The target is the core-binding (CB) domain of a Mycobacterium phage integrase.

Target sequence: ITVEEYTKKWIAERDLAGGTKDLYSTHARKRIYPVLGDTPVAEMTPALVRAWWAGMGKQYPTARRHAYNVLRAVMNTAV

Starting minibinder sequence: QTVQERLAVDPVFRRVKRELAARLRERGASEAELAAIRSSSDPEEVAITVLYAARRVAGRPPNLRDTLRLARRVARIFARSPEGGYRELMRFL

Computed backbone of the complex, before any changes:
């Protein structure tokens, strides 16, 4: 399963307010899937996450942090 | 001693990272990417960061599966020879 497939299922299955789900989906679509979406979950590593983080730049620091928090929460459940 | 511990104190590895970062700066890599290269003693992280940044600044969205596979091969070379890892990465710069 890819990061995109797993993240979409993860968001849909969480007990979260609808606005929170929409926000998570927006952050994932804009900042996670273009770079990491095709990656199999089993191949995710801390080094890959750090490279992804570095490549976003610092122009939008709040959006950058939110995208990281979504990815971290999703990856914590993938074990 | 782990590979990362050995490379952390290897002056050739430090020089190679500086040269890779300088070349990427010329190509327009972000300061965050350059800092990640300079601060890491993990040869896989260095290779991933360089390859991803090189493709990003060239306007090519990376296929991260292929980038990861290549980075792992380069990391094994770095473990034996920082100059060898440098030569492999320069092919993409």

Every structure and effect described here was computed, and none has been confirmed by experiment.

The first step was A32W, in the binder's third helix. The starting design had no reliable placement on the target, so Ala32 had no assignable contacts. Compared with that design, the binder carrying A32W showed a loss of predicted affinity. It could not be placed either, leaving the loss unexplained.

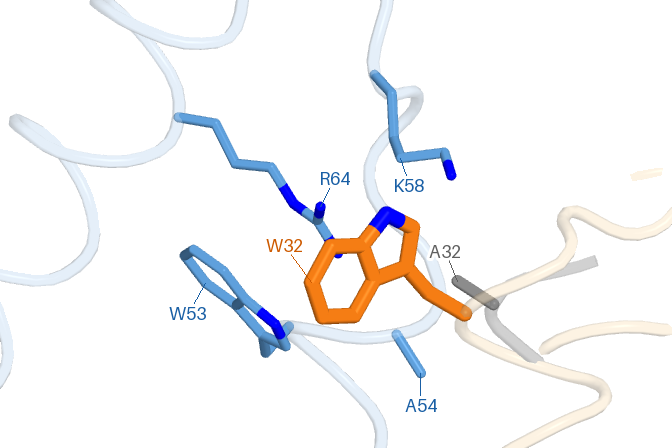
A32W near target Trp53, Ala54, Lys58 and Arg64, with the old side chain gray, the new one orange and target residues blue. These views use one predicted model apiece and draw its polar contacts as dashes; some don't hold up in repeat predictions, and the text doesn't count them.

L68H changed Leu68 in helix 5, whose partners were likewise unknown. For binding, the mutation was predicted to be detrimental. The docking remained uncertain, though histidine may have been too polar a substitute for leucine.

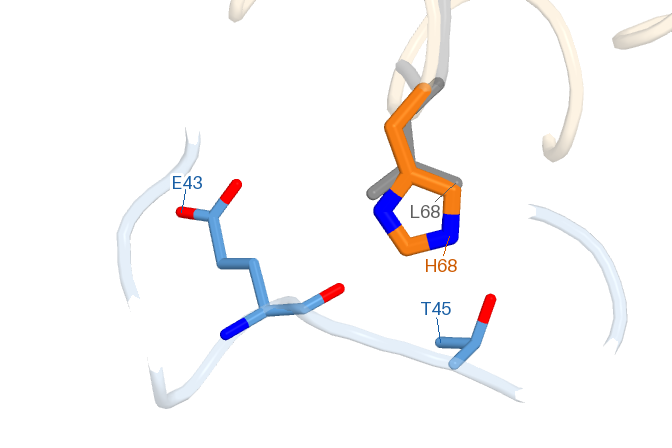
L68H shown with target Glu43 and Thr45.

E45D shortened Glu45 in helix 4, still with no trustworthy contacts to go on. Once it was introduced, the design became a weaker binder in the prediction. No clear pose emerged, but since the charge was preserved, side-chain reach may have mattered.

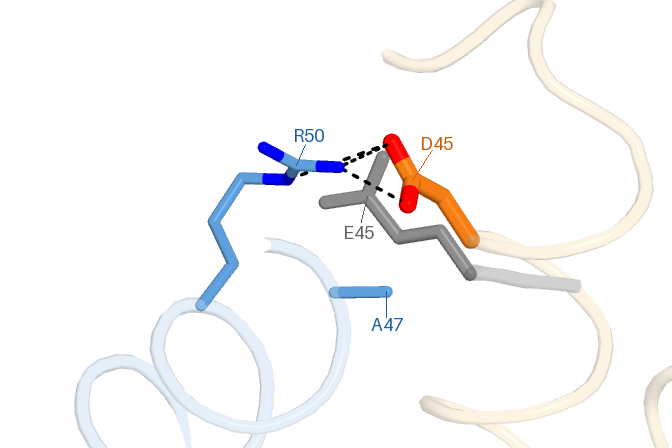
E45D beside target Ala47 and Arg50.

A32V put a branched hydrophobic side chain in place of Ala32 in the same unplaced design. The computed outcome against the running best, still the starting sequence, was a loss. The complex was again too uncertain to supply a reason.

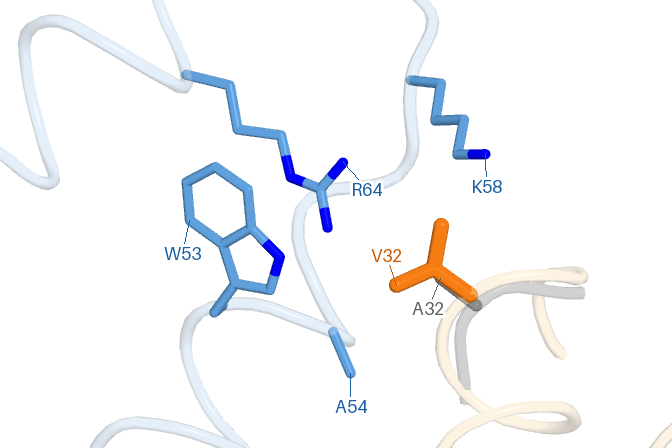
A32V with target Trp53, Ala54, Lys58 and Arg64.

L64M replaced Leu64 in helix 5, another residue without defined partners. Relative to the running best, this binder showed a large gain in predicted affinity, and the mutation was carried forward. The complex now had a credible pose. Binder Met64 lay against target Val35, Leu36, Leu48 and Trp52, and its backbone hydrogen-bonded to that of Val35. Flexible, unbranched methionine probably fitted this hydrophobic patch better than leucine.

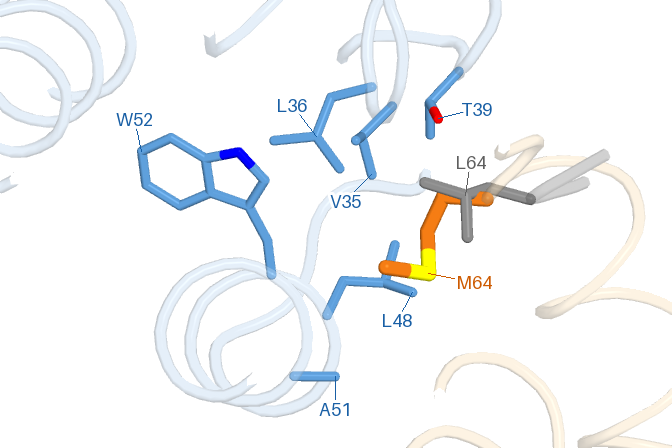
L64M among target Val35, Leu36, Leu48 and Trp52.

I48W enlarged binder Ile48, which rested on target Leu48 from helix 4. For modelled binding, it was strongly detrimental. The binder lost its defined placement, perhaps because the indole was too bulky to let the surfaces meet.

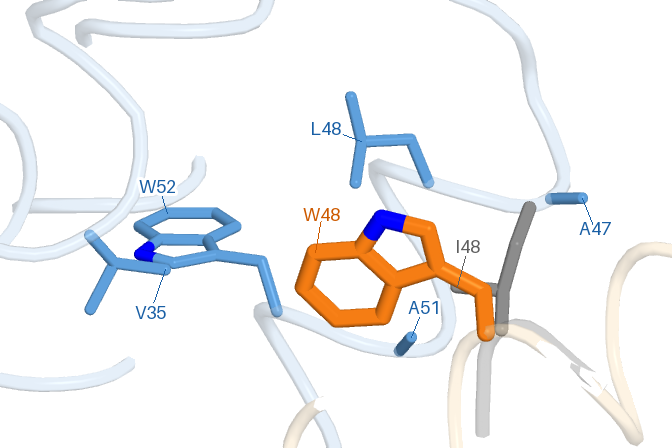
I48W with target Val35, Ala47, Leu48, Ala51 and Trp52.

R72S changed Arg72 in helix 5, which formed a salt bridge with target Glu43. With serine there, the design was predicted to bind much more weakly. It could no longer be docked with confidence. Serine has neither the charge nor the length for that bridge, which may have helped orient the helix.

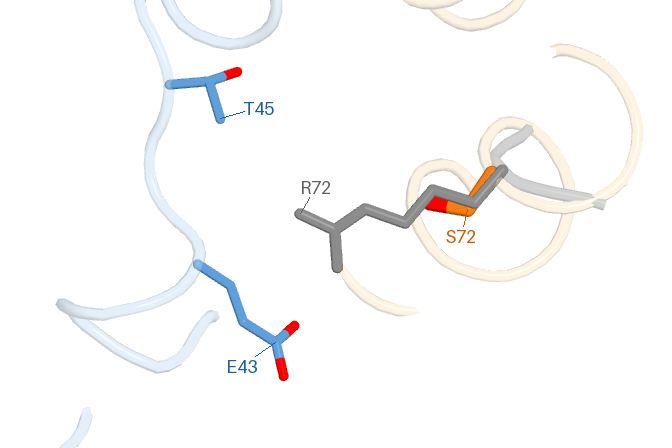
R72S near target Glu43 and Thr45.

I48M returned to the binder isoleucine touching target Leu48. The predicted outcome against the running best was a large loss. Met48 reached target Ala47 as well as Leu48, and binder Arg65 gained a salt bridge with target Glu43. However, binder Pro62 left target Val35, and two hydrogen bonds to the target backbone disappeared: binder Arg56 to Gly55, and binder Met64 to Val35. Taken with the tryptophan result, this suggested that compact isoleucine let the surrounding interface seat closely.

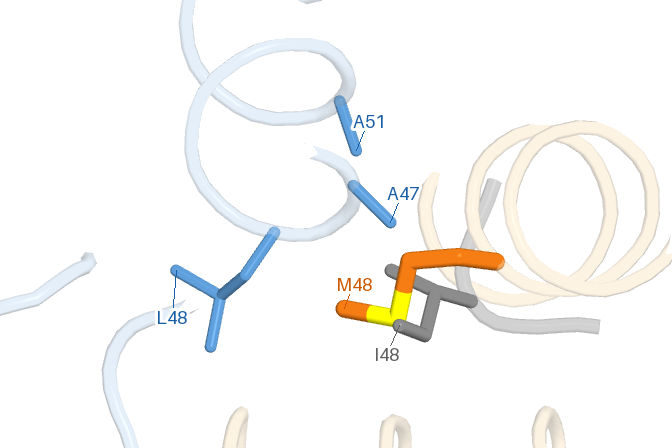
I48M beside target Ala47, Leu48 and Ala51.

L68K put a charge at binder Leu68, which in the running best also leaned on target Leu48. This variant showed lower computed affinity. Lys68 kept the contact and hydrogen-bonded to the backbone of target Glu43, but binder Arg56 lost its bond to target Gly55, and binder Arg65 left target Asp38. As with histidine, a polar residue seemed less suited here than leucine.

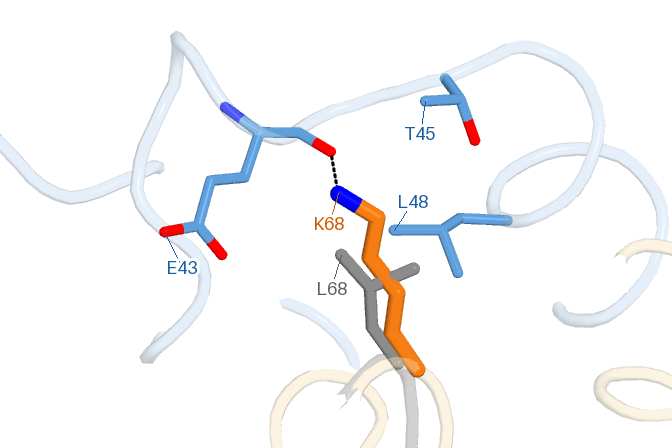
L68K with target Glu43, Thr45 and Leu48.

E45Q neutralized binder Glu45, which touched target Ala47 and made a salt bridge with Arg50. The change was detrimental to predicted binding. Gln45 contacted both residues and hydrogen-bonded to the Ala47 backbone, but the bridge was gone. Binder Ile48 and Asn63 picked up contacts, while Arg56, Pro62 and Arg65 gave some up. Since aspartate had also fared worse, the position probably needed both the charge and the length of glutamate.

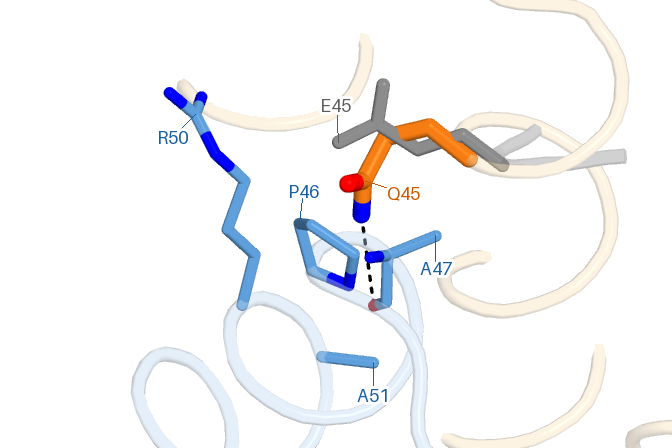
E45Q near target Pro46, Ala47, Arg50 and Ala51.

S30T altered Ser30, a binder loop residue hydrogen-bonded to the backbone of target Ala54. Once it was introduced, the design became a tighter binder in the model and took over as the running best. Thr30 retained the bond and also touched target Gly55. Its extra methyl group plausibly added packing where glycine left the target backbone exposed.

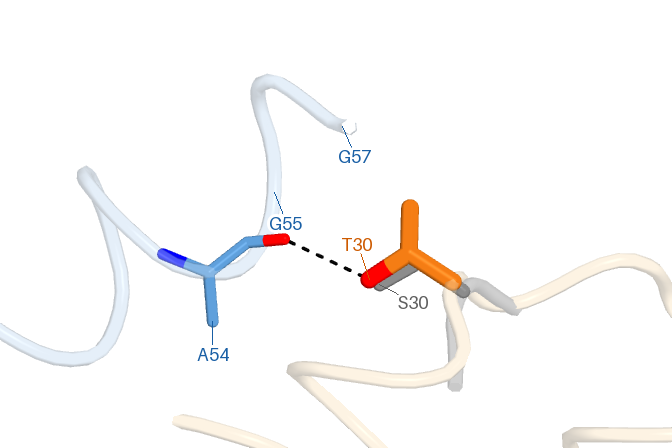
S30T alongside target Ala54, Gly55 and Gly57.

E33R reversed the charge of Glu33 in helix 3, which lay against target Ala54 and Gly55. Against the running best, the computed outcome was a heavy loss. No dependable pose remained. Arginine may have been too long for this close approach, or repelled by target Lys58 and Arg64.

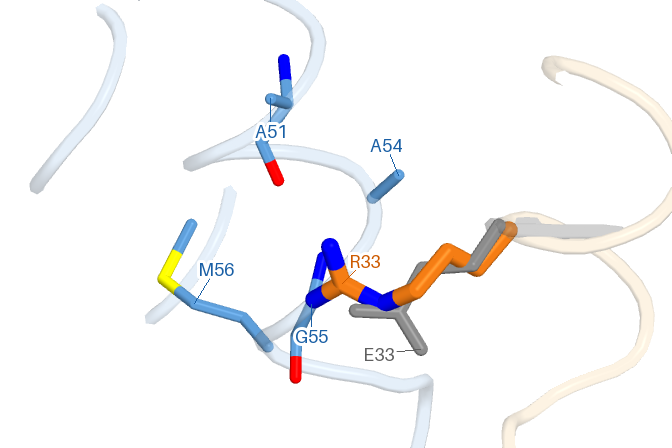
The E33R variant laid onto the earlier design's pose, with target Ala51, Ala54, Gly55 and Met56.

A32E revisited binder Ala32, whose contact in the running best was target Ala54. The binder carrying it showed a gain in predicted affinity, and the mutation was kept. Glu32 still touched Ala54, reached target Lys58 and formed a salt bridge with target Arg64. Complementing this basic patch was the likely benefit, something neither tryptophan nor valine could have offered.

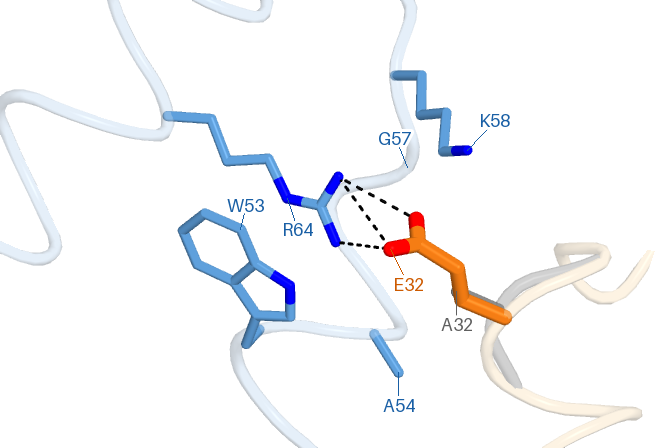
A32E with target Ala54, Lys58 and Arg64.

Y52F removed the hydroxyl from Tyr52 in helix 4, which sat against target Val35 and Ala51. For binding, this was predicted to be highly detrimental. Phe52 kept both contacts, yet the hydrogen bonds from binder Arg56 and Met64 to the target backbone vanished, and Met64 lost touch with target Leu36. The hydroxyl may have supported the local geometry, although the contacts did not reveal how.

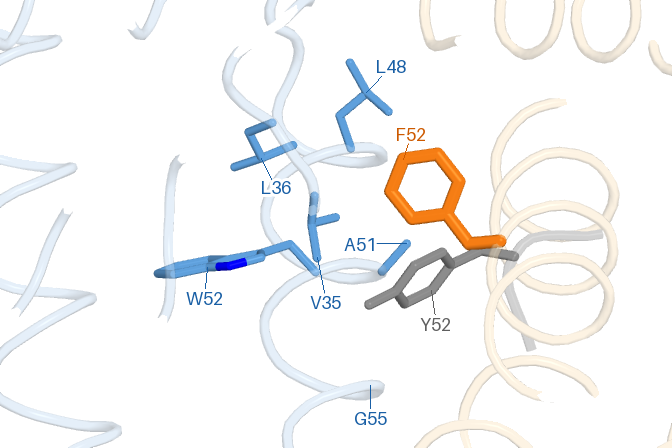
Y52F among target Val35, Leu36, Ala51 and Gly55.

R65M replaced Arg65 in helix 5, which lay along target Asp38 and Pro40. With it, the design became a far weaker binder in the prediction. Met65 touched target Thr39, Pro40 and Glu43, and binder Ile48 gained target Ala47. The same Arg56 and Met64 hydrogen bonds were lost, as was the Met64 contact with target Trp52. A positive charge near Asp38 may have helped keep the helix in register.

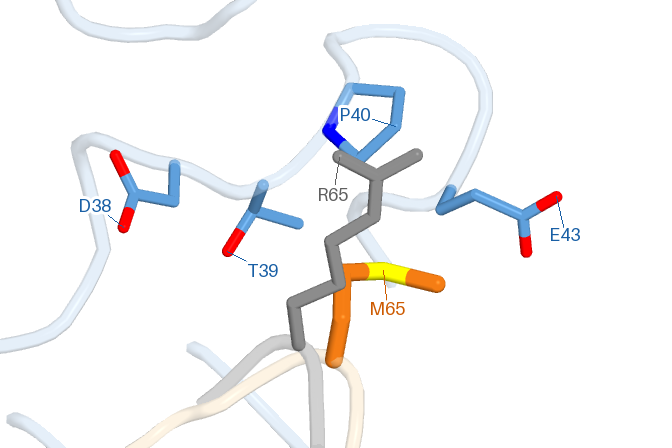
R65M beside target Asp38, Thr39, Pro40 and Glu43.

E32L exchanged binder Glu32, with its contacts to target Ala54 and Lys58 and its bridge to Arg64, for leucine. The modelled outcome against the running best was a large loss. Leu32 touched target Ala54, Gly57 and Lys58 but made no salt bridge, and binder Arg56 lost its bond to target Gly55. Nonpolar packing apparently could not replace the charge.

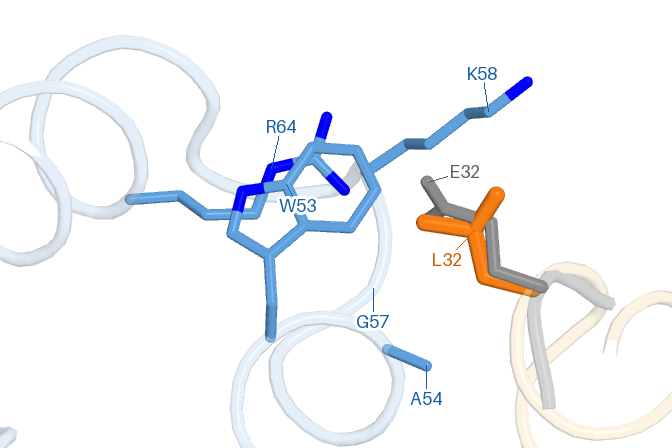
E32L near target Ala54, Gly57, Lys58 and Arg64.

R73E reversed the charge of Arg73, a helix 5 residue with no persistent target partner. Compared with the running best, this binder showed essentially no change in predicted affinity, and the mutation was not retained. Glu73 also stayed clear of the target, which probably explained the tolerance. A new salt bridge between binder Arg65 and target Asp38 brought no evident benefit.

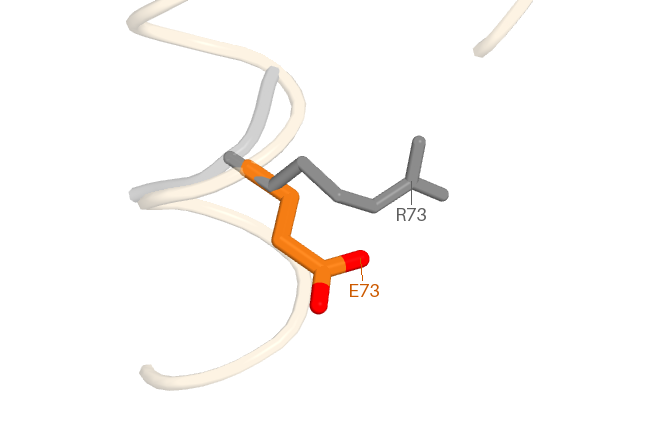
R73E, with no target residue near enough to be drawn.

E32D shortened binder Glu32, the acid touching target Ala54 and Lys58 and paired with Arg64. For predicted binding it was about neutral, so glutamate stayed. Asp32 touched Ala54 and formed salt bridges with both Lys58 and Arg64, while binder Ile48 gained target Ala47. Here the negative charge seemed to matter more than the length.

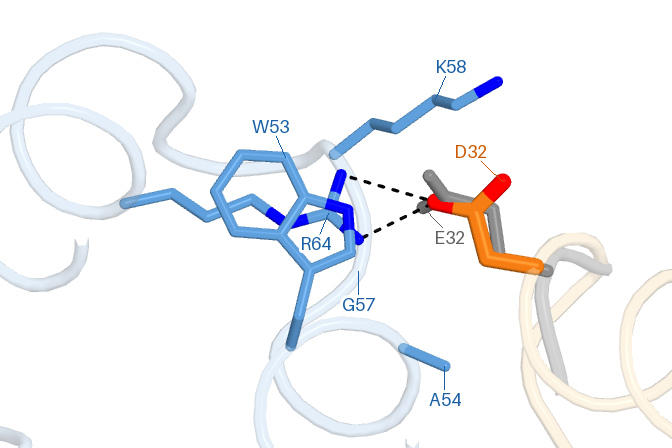
E32D with target Ala54, Lys58 and Arg64.

The best design overall carried S30T+A32E+L64M. It had a confidently modelled interface and was predicted to bind far better than the start.

Its sequence: QTVQERLAVDPVFRRVKRELAARLRERGATEEELAAIRSSSDPEEVAITVLYAARRVAGRPPNMRDTLRLARRVARIFARSPEGGYRELMRFL

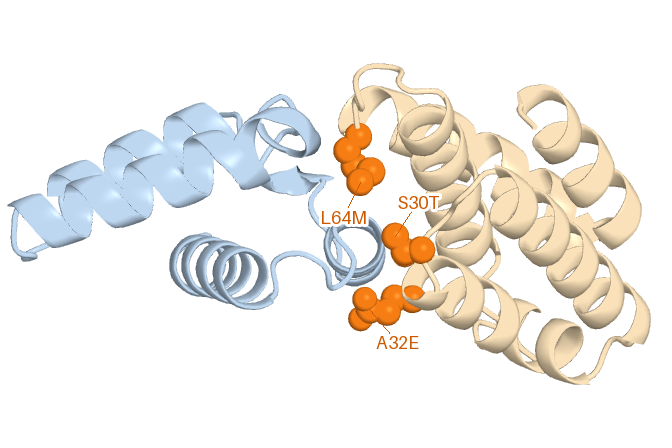
The whole final complex, with the target pale blue, the binder pale orange and side chains that differ from the start as orange spheres.

The predictions favored a binder that covered the target's hydrophobic patch with closely fitted side chains. That meant methionine at binder position 64 against target Val35, Leu36, Leu48 and Trp52, isoleucine at 48 and leucine at 68 against target Leu48, and tyrosine at 52 over target Val35 and Ala51. Around that center they favored complementary charges: either acid at binder position 32 for target Lys58 and Arg64, glutamate at 45 for target Arg50, and arginine at 65 near target Asp38. Arginine was also preferred to serine at 72, although its bridge to target Glu43 was not among the final contacts. Along target Ala54 and Gly55, the favored binder residues were Thr30 and Glu33.

By the same predictions, the changes to avoid in the binder were longer or bulkier residues at 48, polar ones at 68, hydrophobic ones at 32 or 65, arginine at 33, a shortened or neutralized Glu45, and removal of the Tyr52 hydroxyl. Extra local contacts did not rescue variants that lost the hydrogen bonds from binder Arg56 or Met64 to the target backbone.